# Minibinder edits against a DUF2493 domain-containing protein

The target was a bacterial DUF2493 domain-containing protein.

Target sequence: MENITKVAVVGSRGFEDYVLFKTVMDKFLADFESVAFVSGGASGADSLAERYAKEHGIEVIVFKPEWKRYGKRAGYMRNAQIWKEADVGIAFWDGESKGTRHSFKLAKKMSKELRVFDYLKRMFIDPDA

Starting binder: QHHQNDDDDPEAMEALDAILERVDLGDDLSPEEQRIYGNFVKAAVAGPEAFDAFLKALKKLMQ

The predicted pose of the binder on its target:
């Protein structure tokens, strides 16, 4: 039985720099033997993750919000589903995005490891600081 | 099914939305708010039936 690590890839909708994304992701994934991504299907970091996965033959599990049924709460519900599914995660954050901040609370609540990359400062940060 | 068709309760939805906004801002939650948020998360991962049950429970709490 193959063990696949499910990696949540979350982040700001404004993140469009694929070269930076790929550089960071190549290094982050070096510690994992086999992975699948868990994505929210949004623009920005989510779209970069799906592009990366397509280029590298990585499976993507997508949780799309049910906007018509739940309104704005659909995004929060989708985030909970992502973190329930994922084993670990990586976030690409501008230091301000609220949806990405919500993932920090969810990952902590569910005891899931999360690395946070501030793509404006180009460094990993401690989300609890 | 005499209590059907209570699809939304504006006061319960507003209370939930306020809690979610506090989470977005990184604000502290009261113990009751933490419990409501935790139940929201559990319901969100359990599916639509569980979420409907969560909403009904929240409506009773807000009465």
């Amino acid at each position: 039985m193959e063990n696949i690590t499910k990696v949540a890839v979350v982040g700001s909708r404004g993140f469009e720099d694929y070269v930076l994304f790929k550089t960071v992701m190549d290094k982050f994934l070096a510690d994992f033997e086999s992975v699948a991504f868990v994505s929210g299907g949004a623009s920005g970091a989510d779209s970069l993750a799906e592009r990366y996965a397509k280029e590298h033959g990585i499976e993507v599990i997508v949780f799309k919000p049910e906007w018509k049924r739940y309104g704005k709460r659909a995004g929060y519900m989708r985030n909970a589903q992502i973190w329930k599914e994922a084993d670990v995660g990586i976030a690409f954050w501008d230091g301000e995005s609220k949806g990405t901040r919500h993932s920090f609370k969810l990952a902590k609540k569910m005891s899931k490891e999360l690395r946070v990359f501030d793509y404006l400062k180009r460094m990993f940060i401690d989300p609890d600081a | 099914q005499h209590h059907q068709n209570d699809d939304d309760d504006p006061e319960a939805m507003e209370a939930l939305d306020a809690i979610l906004e506090r989470v977005d801002l990184g604000d502290d939650l009261s113990p009751e708010e933490q419990r409501i948020y935790g139940n929201f998360v559990k319901a969100a991962v359990a599916g639509p039936e569980a979420f409907d049950a969560f909403l009904k429970a929240l409506k009773k709490l807000m009465q």

All structures and binding effects described here were inferred by computation, not observed in experiments.

Mutant 1. L16F, V45I and F51N were checked in silico and looked like a downgrade from the starting binder, the first incumbent. F16 on helix 1 still lay against target R73, while I45 on helix 2 kept target K84 and traded A80 for M110. N51 on helix 3 still touched target Y70 and M77, but a small polar amide probably covered these greasy side chains less well than a phenyl ring.

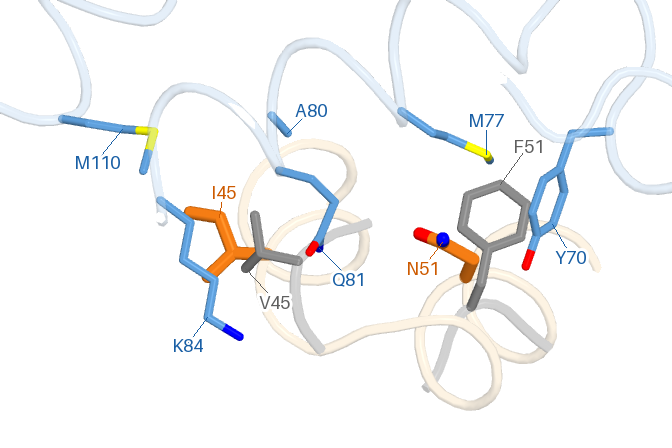
V45I and F51N near target Y70, M77, K84 and M110, with old side chains in gray, new ones in orange and target residues in blue. Dashes in these pictures mark polar contacts in a single prediction; the discussion ignores those that don't recur across predictions.

Mutant 2. With Y37F, P48K and F51L in place, the target was predicted to be engaged far worse than by the incumbent. No reliable complex emerged, so the new contacts were unknown. Y37F removed the hydroxyl from a helix 2 residue that had hydrogen-bonded to target H102. On helix 3, P48K added positive charge to a binder facing a basic surface, and F51L shrank the cover over target Y70 and M77.

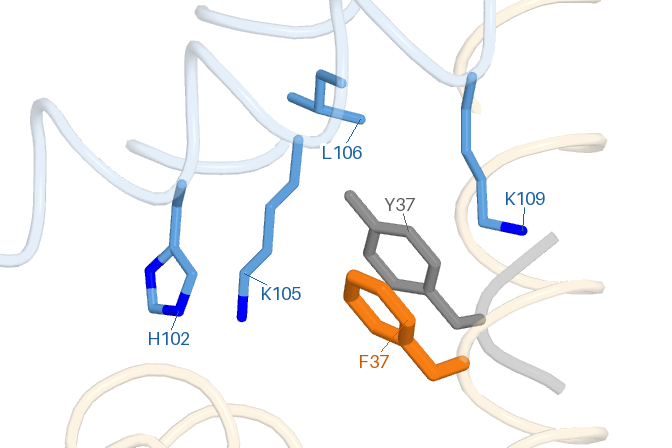
Y37F with target H102, K105, L106 and K109.

Mutant 3. In terms of predicted binding, L20Y, D24E and F51D were a large step backward from the incumbent. The model could not place the binder with confidence. On helix 1, L20 had rested on target Y76 and D24 had hydrogen-bonded to it, so larger residues may have crowded that tyrosine. F51D also put a charge where a ring had met target Y70 and M77.

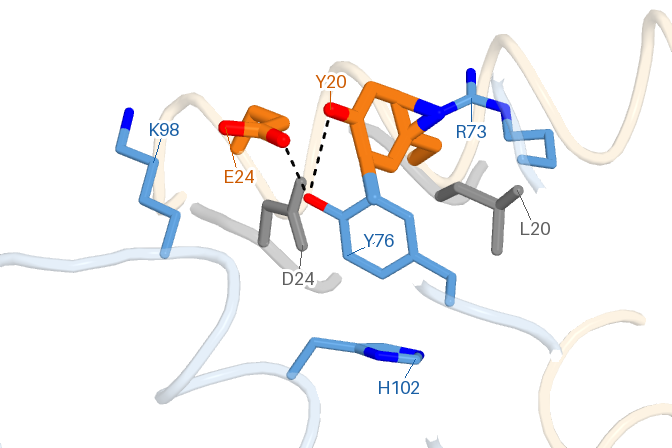
D24E and L20Y with target R73, Y76, K98 and H102.

Mutant 4. Once L20V, V23S and F40M were included, binding was expected to fall well below the incumbent's. The binder shifted on the target. V20 touched target Y76 and H102, but S23 only grazed K105, where valine had packed against both H102 and K105. M40 on helix 2 kept target Y76 and lost M77, and binder D24 lost its hydrogen bond to Y76. Smaller or more flexible side chains seemed to seat the helices less firmly.

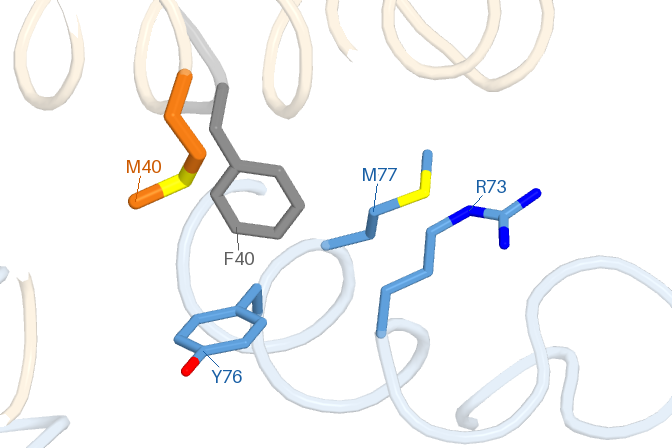
F40M with target R73, Y76 and M77.

Mutant 5. If D17E, L20W and V45D were introduced, the prediction was that binding would weaken sharply. No dependable pose was found. D17E lengthened the helix 1 side chain that had formed a salt bridge with target R73, and L20W brought a bulky indole beside target Y76. V45D replaced nonpolar packing on target A80 and K84 with a carboxylate, which is costly to bury.

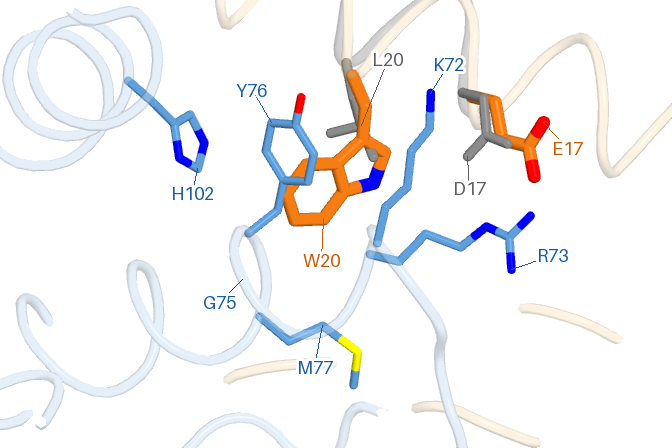
L20W and D17E, laid onto the earlier design's pose, with target K72, R73, Y76 and H102.

Mutant 6. Checked in silico, E14A, D24K and G26N looked like a downgrade. Binder position 14 had no lasting target contact before or after. K24 still leaned on target Y76 and K98 but lost the hydrogen bonds to Y76 and R101, and its positive charge probably suited this basic patch poorly. N26, in the loop after helix 1, gained a hydrogen bond to target K105, which apparently did not make up the difference.

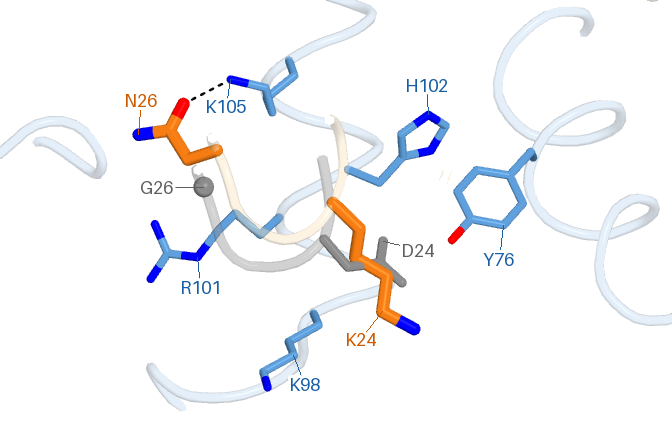
D24K and G26N with target Y76, K98, R101 and K105.

Mutant 7. With D24A, L29E and Y37Q in place, the modelled binder engaged the target much worse than the incumbent did. A24 touched target Y76 and H102 without making hydrogen bonds. Q37 lay along target K105 and K109 but lacked the tyrosine's bond to H102, and E29 in the loop found no steady partner. Binder M13 and L16 also left target R73. Losing polar anchors on both helices was a plausible cause.

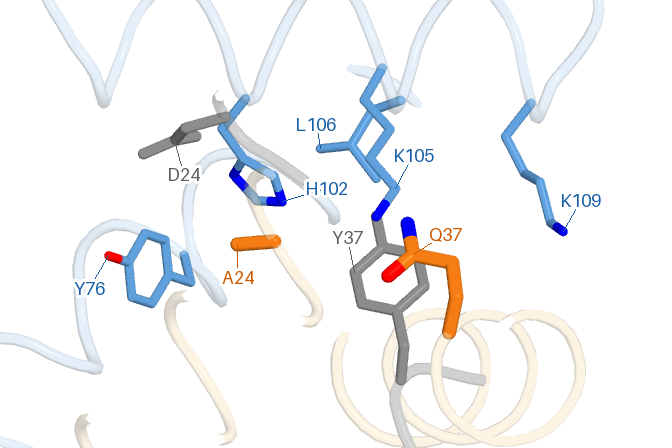
D24A and Y37Q, with the old binder laid onto the new pose, near target Y76, H102, K105 and K109.

Mutant 8. For predicted binding, L20A, D24G and V41I were a long step back from the incumbent. A20 still reached target Y76, but G24 kept only a backbone hydrogen bond to R101. On helix 2, I41 added target M110 to its contacts with L106 and K109, while binder F40 lost M77 and A44 lost its bond to Q81. Trimming the side chains around target Y76 probably cost more than the added packing returned.

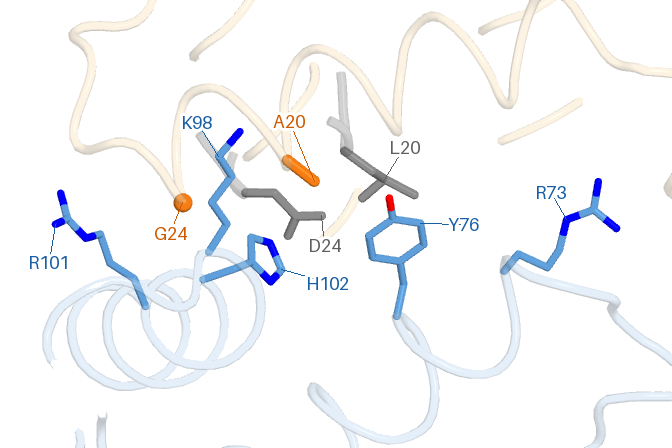
D24G and L20A with target Y76, K98, R101 and H102.

Mutant 9. Once L16I, V23A and F40M were considered, expected binding dropped steeply relative to the incumbent. The binder's placement was too uncertain to read contacts from. L16I put a beta-branched residue, less favorable in a helix, opposite target R73, and V23A shortened the side chain that had met target H102 and K105. As in mutant 4, position 23 shrank and F40 lost its ring together, so the two effects could not be separated.

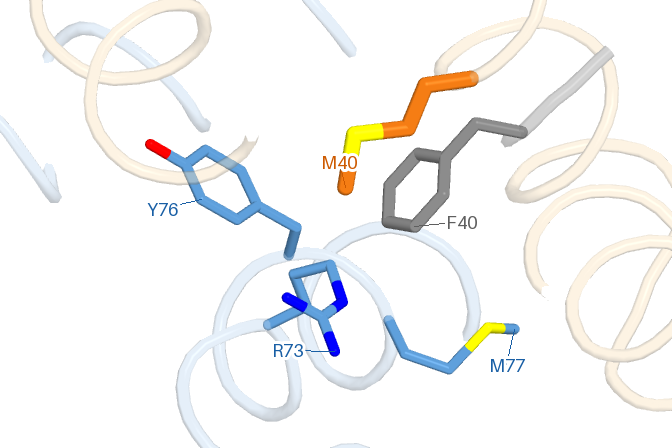
F40M with target R73, Y76 and M77.

Mutant 10. If A44Y, P48M and D52E were introduced, binding was predicted to weaken greatly. No credible complex was obtained. A44 on helix 2 had sat against target M77 with a backbone hydrogen bond to Q81, a close approach that may have left no room for tyrosine. On helix 3, P48M replaced a proline that had only brushed target Y70, and D52E lengthened the salt-bridge partner of target R69.

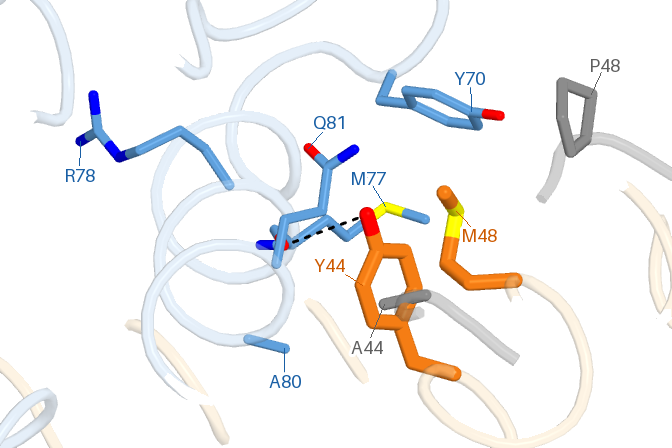
A44Y and P48M with target Y70, M77, A80 and Q81.

Mutant 11. L20V, D24E and L25W, checked in silico, looked like a major downgrade. V20 again touched target Y76 and H102. E24 kept its backbone bond to target R101 but left Y76 for H102, and W25 on helix 1 settled against K98. Binder F40 lost target M77 and Y37 lost K105, suggesting that new contacts at the edge came at the expense of central packing.

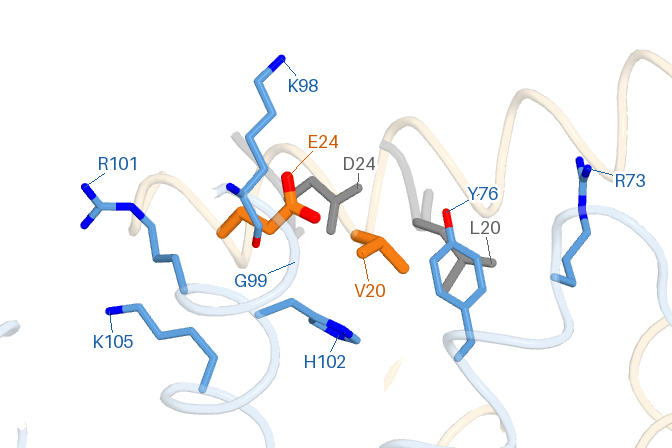
D24E and L20V with target Y76, K98, R101 and H102.

Mutant 12. With M13L, G26N and G38D in place, the target was predicted to be engaged better than by the incumbent. L13 on helix 1 kept methionine's contact with target R73. N26 hydrogen-bonded to and packed against target K105, although binder Y37 lost its contact with that lysine. D38 on helix 2 formed a salt bridge with target K109, which glycine had scarcely reached. Giving both lysines polar partners, with D24 intact unlike in mutant 6, likely helped, though no edit was tested alone. All three were carried forward in the new incumbent.

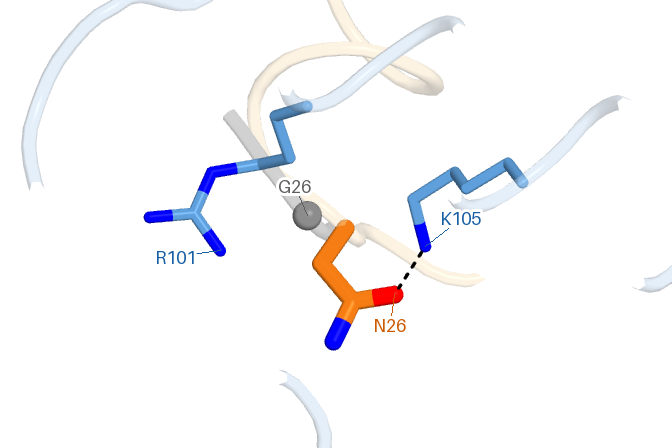
G26N with target R101 and K105.

Mutant 13. In terms of computed binding, L16Q, V41M and F51V were neither a clear gain nor a clear loss, and the incumbent stayed. Q16 still lay against target R73, M41 kept L106 and exchanged K109 for Y76, and V51 held both Y70 and M77. Binder L20, Y37 and F40 gained contacts while D17, V23 and D24 lost some, perhaps evening out. A ring at position 51 thus appeared dispensable, at least in this combination.

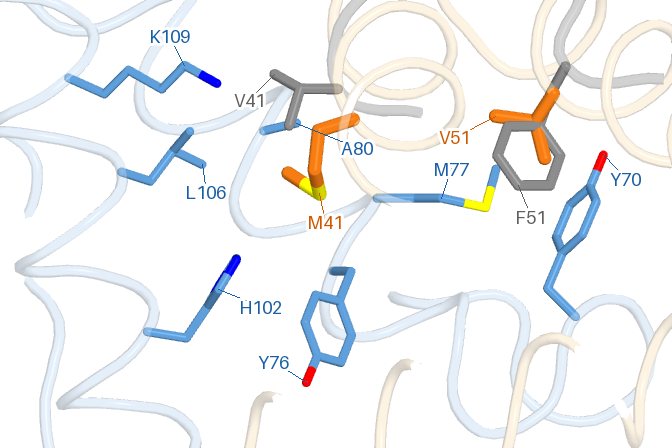
V41M and F51V with target Y70, Y76, M77, L106 and K109.

Mutant 14. Once L20A, L25A and D38P were made, binding was expected to decrease severely relative to the incumbent. The prediction did not settle on a trustworthy pose. L20A cut back the side chain on target Y76, whereas L25 had only skimmed K98. D38P removed the acid paired with target K109 and placed a proline within helix 2, where it could disrupt backbone hydrogen bonding.

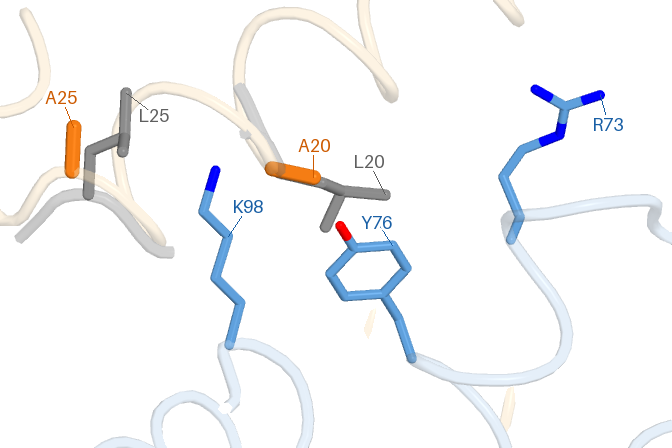
L20A and L25A, laid onto the earlier design's pose, with target R73, Y76 and K98.

Mutant 15. If L20G, D24E and L25Q were introduced, modelled binding became much weaker. E24 preserved the hydrogen bond to target Y76 this time and added a backbone bond to R101, while Q25 stayed marginal to K98. G20, however, hardly reached target Y76, and binder A44 lost its bond to Q81. Glycine was the likeliest cause, since it both removed nonpolar packing and tends to destabilize helices.

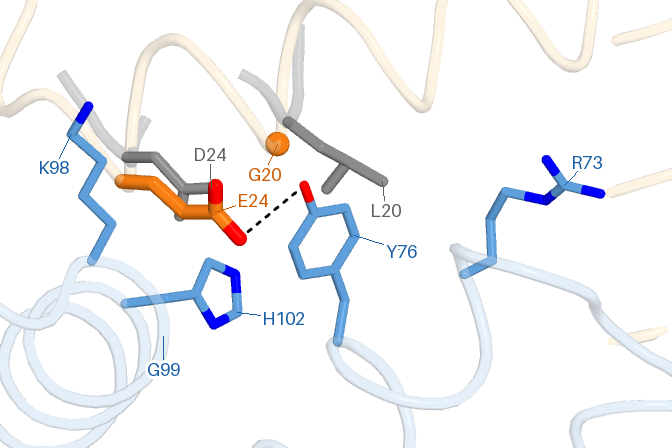
D24E and L20G with target Y76, K98 and H102.

Mutant 16. Checked in silico, D6F, I19V and M62L looked like an upgrade. F6, in the N-terminal loop, packed against target R69 and Y70, where aspartate had made no lasting contact. An aromatic ring can suit both a tyrosine and the flat face of an arginine. V19 on helix 1 and L62 on helix 3 had no steady target contact, though indirect effects remained possible. Binder Y37 regained target K105, while N26 lost its hydrogen bond there and L16 left R73. All three edits were carried forward in the new incumbent.

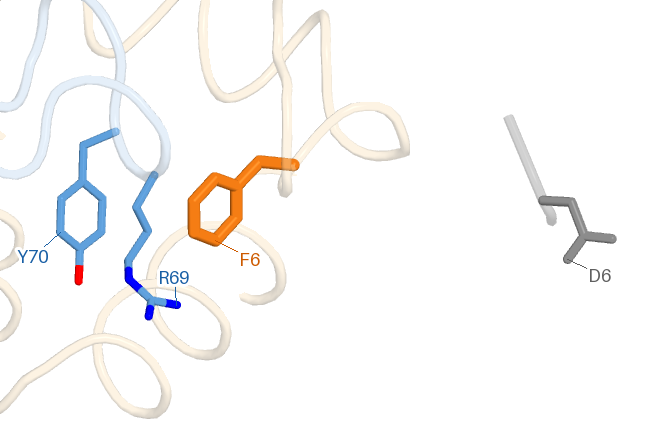
D6F, with the old binder laid onto the new pose, near target R69 and Y70.

Mutant 17. With Q34Y, Y37V and F51Q in place, predicted engagement of the target was far poorer than the incumbent's. No convincing binding mode appeared. Q34 on helix 2 had had no steady target partner. Y37V removed the side chain that had bonded to target H102 and lain along K105, and F51Q offered target Y70 and M77 a polar amide. Either loss could have contributed.

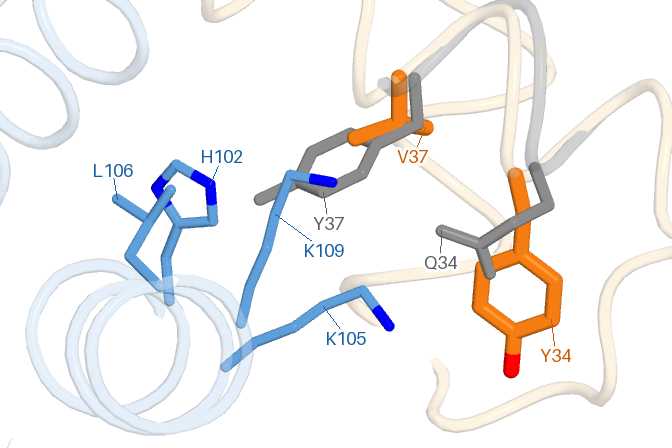
Y37V and Q34Y, laid onto the earlier design's pose, with target H102, K105 and K109.

The best design overall was mutant 16, which carried D6F, M13L, I19V, G26N, G38D and M62L. It was predicted to bind better than the starting design, and its interface was modelled with confidence.

Final binder: QHHQNFDDDPEALEALDAVLERVDLNDDLSPEEQRIYDNFVKAAVAGPEAFDAFLKALKKLLQ

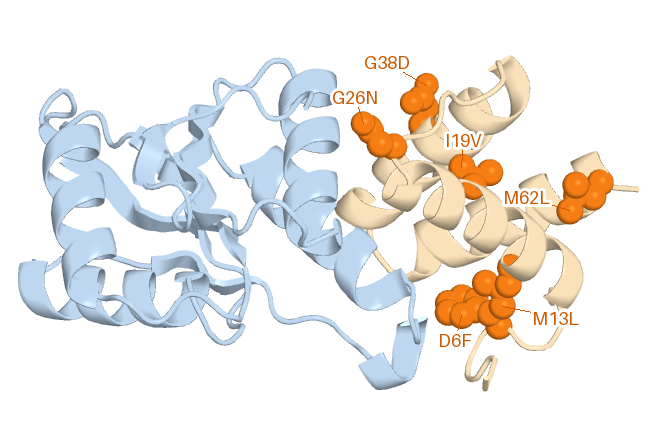
The whole final complex, with the target in pale blue, the binder in pale orange and side chains that differ from the start as orange spheres.

For this target, the predictions favored a nonpolar center bordered by acidic and polar residues. Binder L20 and F40 packed on target Y76, F40 and a small A44 met M77, and valines at 23, 41 and 45 lay against target K105, L106, A80 and K84. Position 51 covered target Y70 and M77 with phenylalanine, or with valine in one combination. Around this center, the favored design hydrogen-bonded D24 to target Y76 and Y37 to H102, and paired D17 with target K72 and R73. The predicted gains came with D38 at target K109, N26 near K105 and R101, and F6 on R69 and Y70.

Because edits always came in groups, the cautions were also inferences. Every mutant that replaced L20, D24 or Y37 was predicted to bind worse, even with conservative substitutions. The predictions also argued against shrinking V23, removing the F40 ring, adding bulk at 44, placing polar or charged residues at 45 or 51, putting glycine or proline inside the contacting helices, and facing this basic surface with more lysine.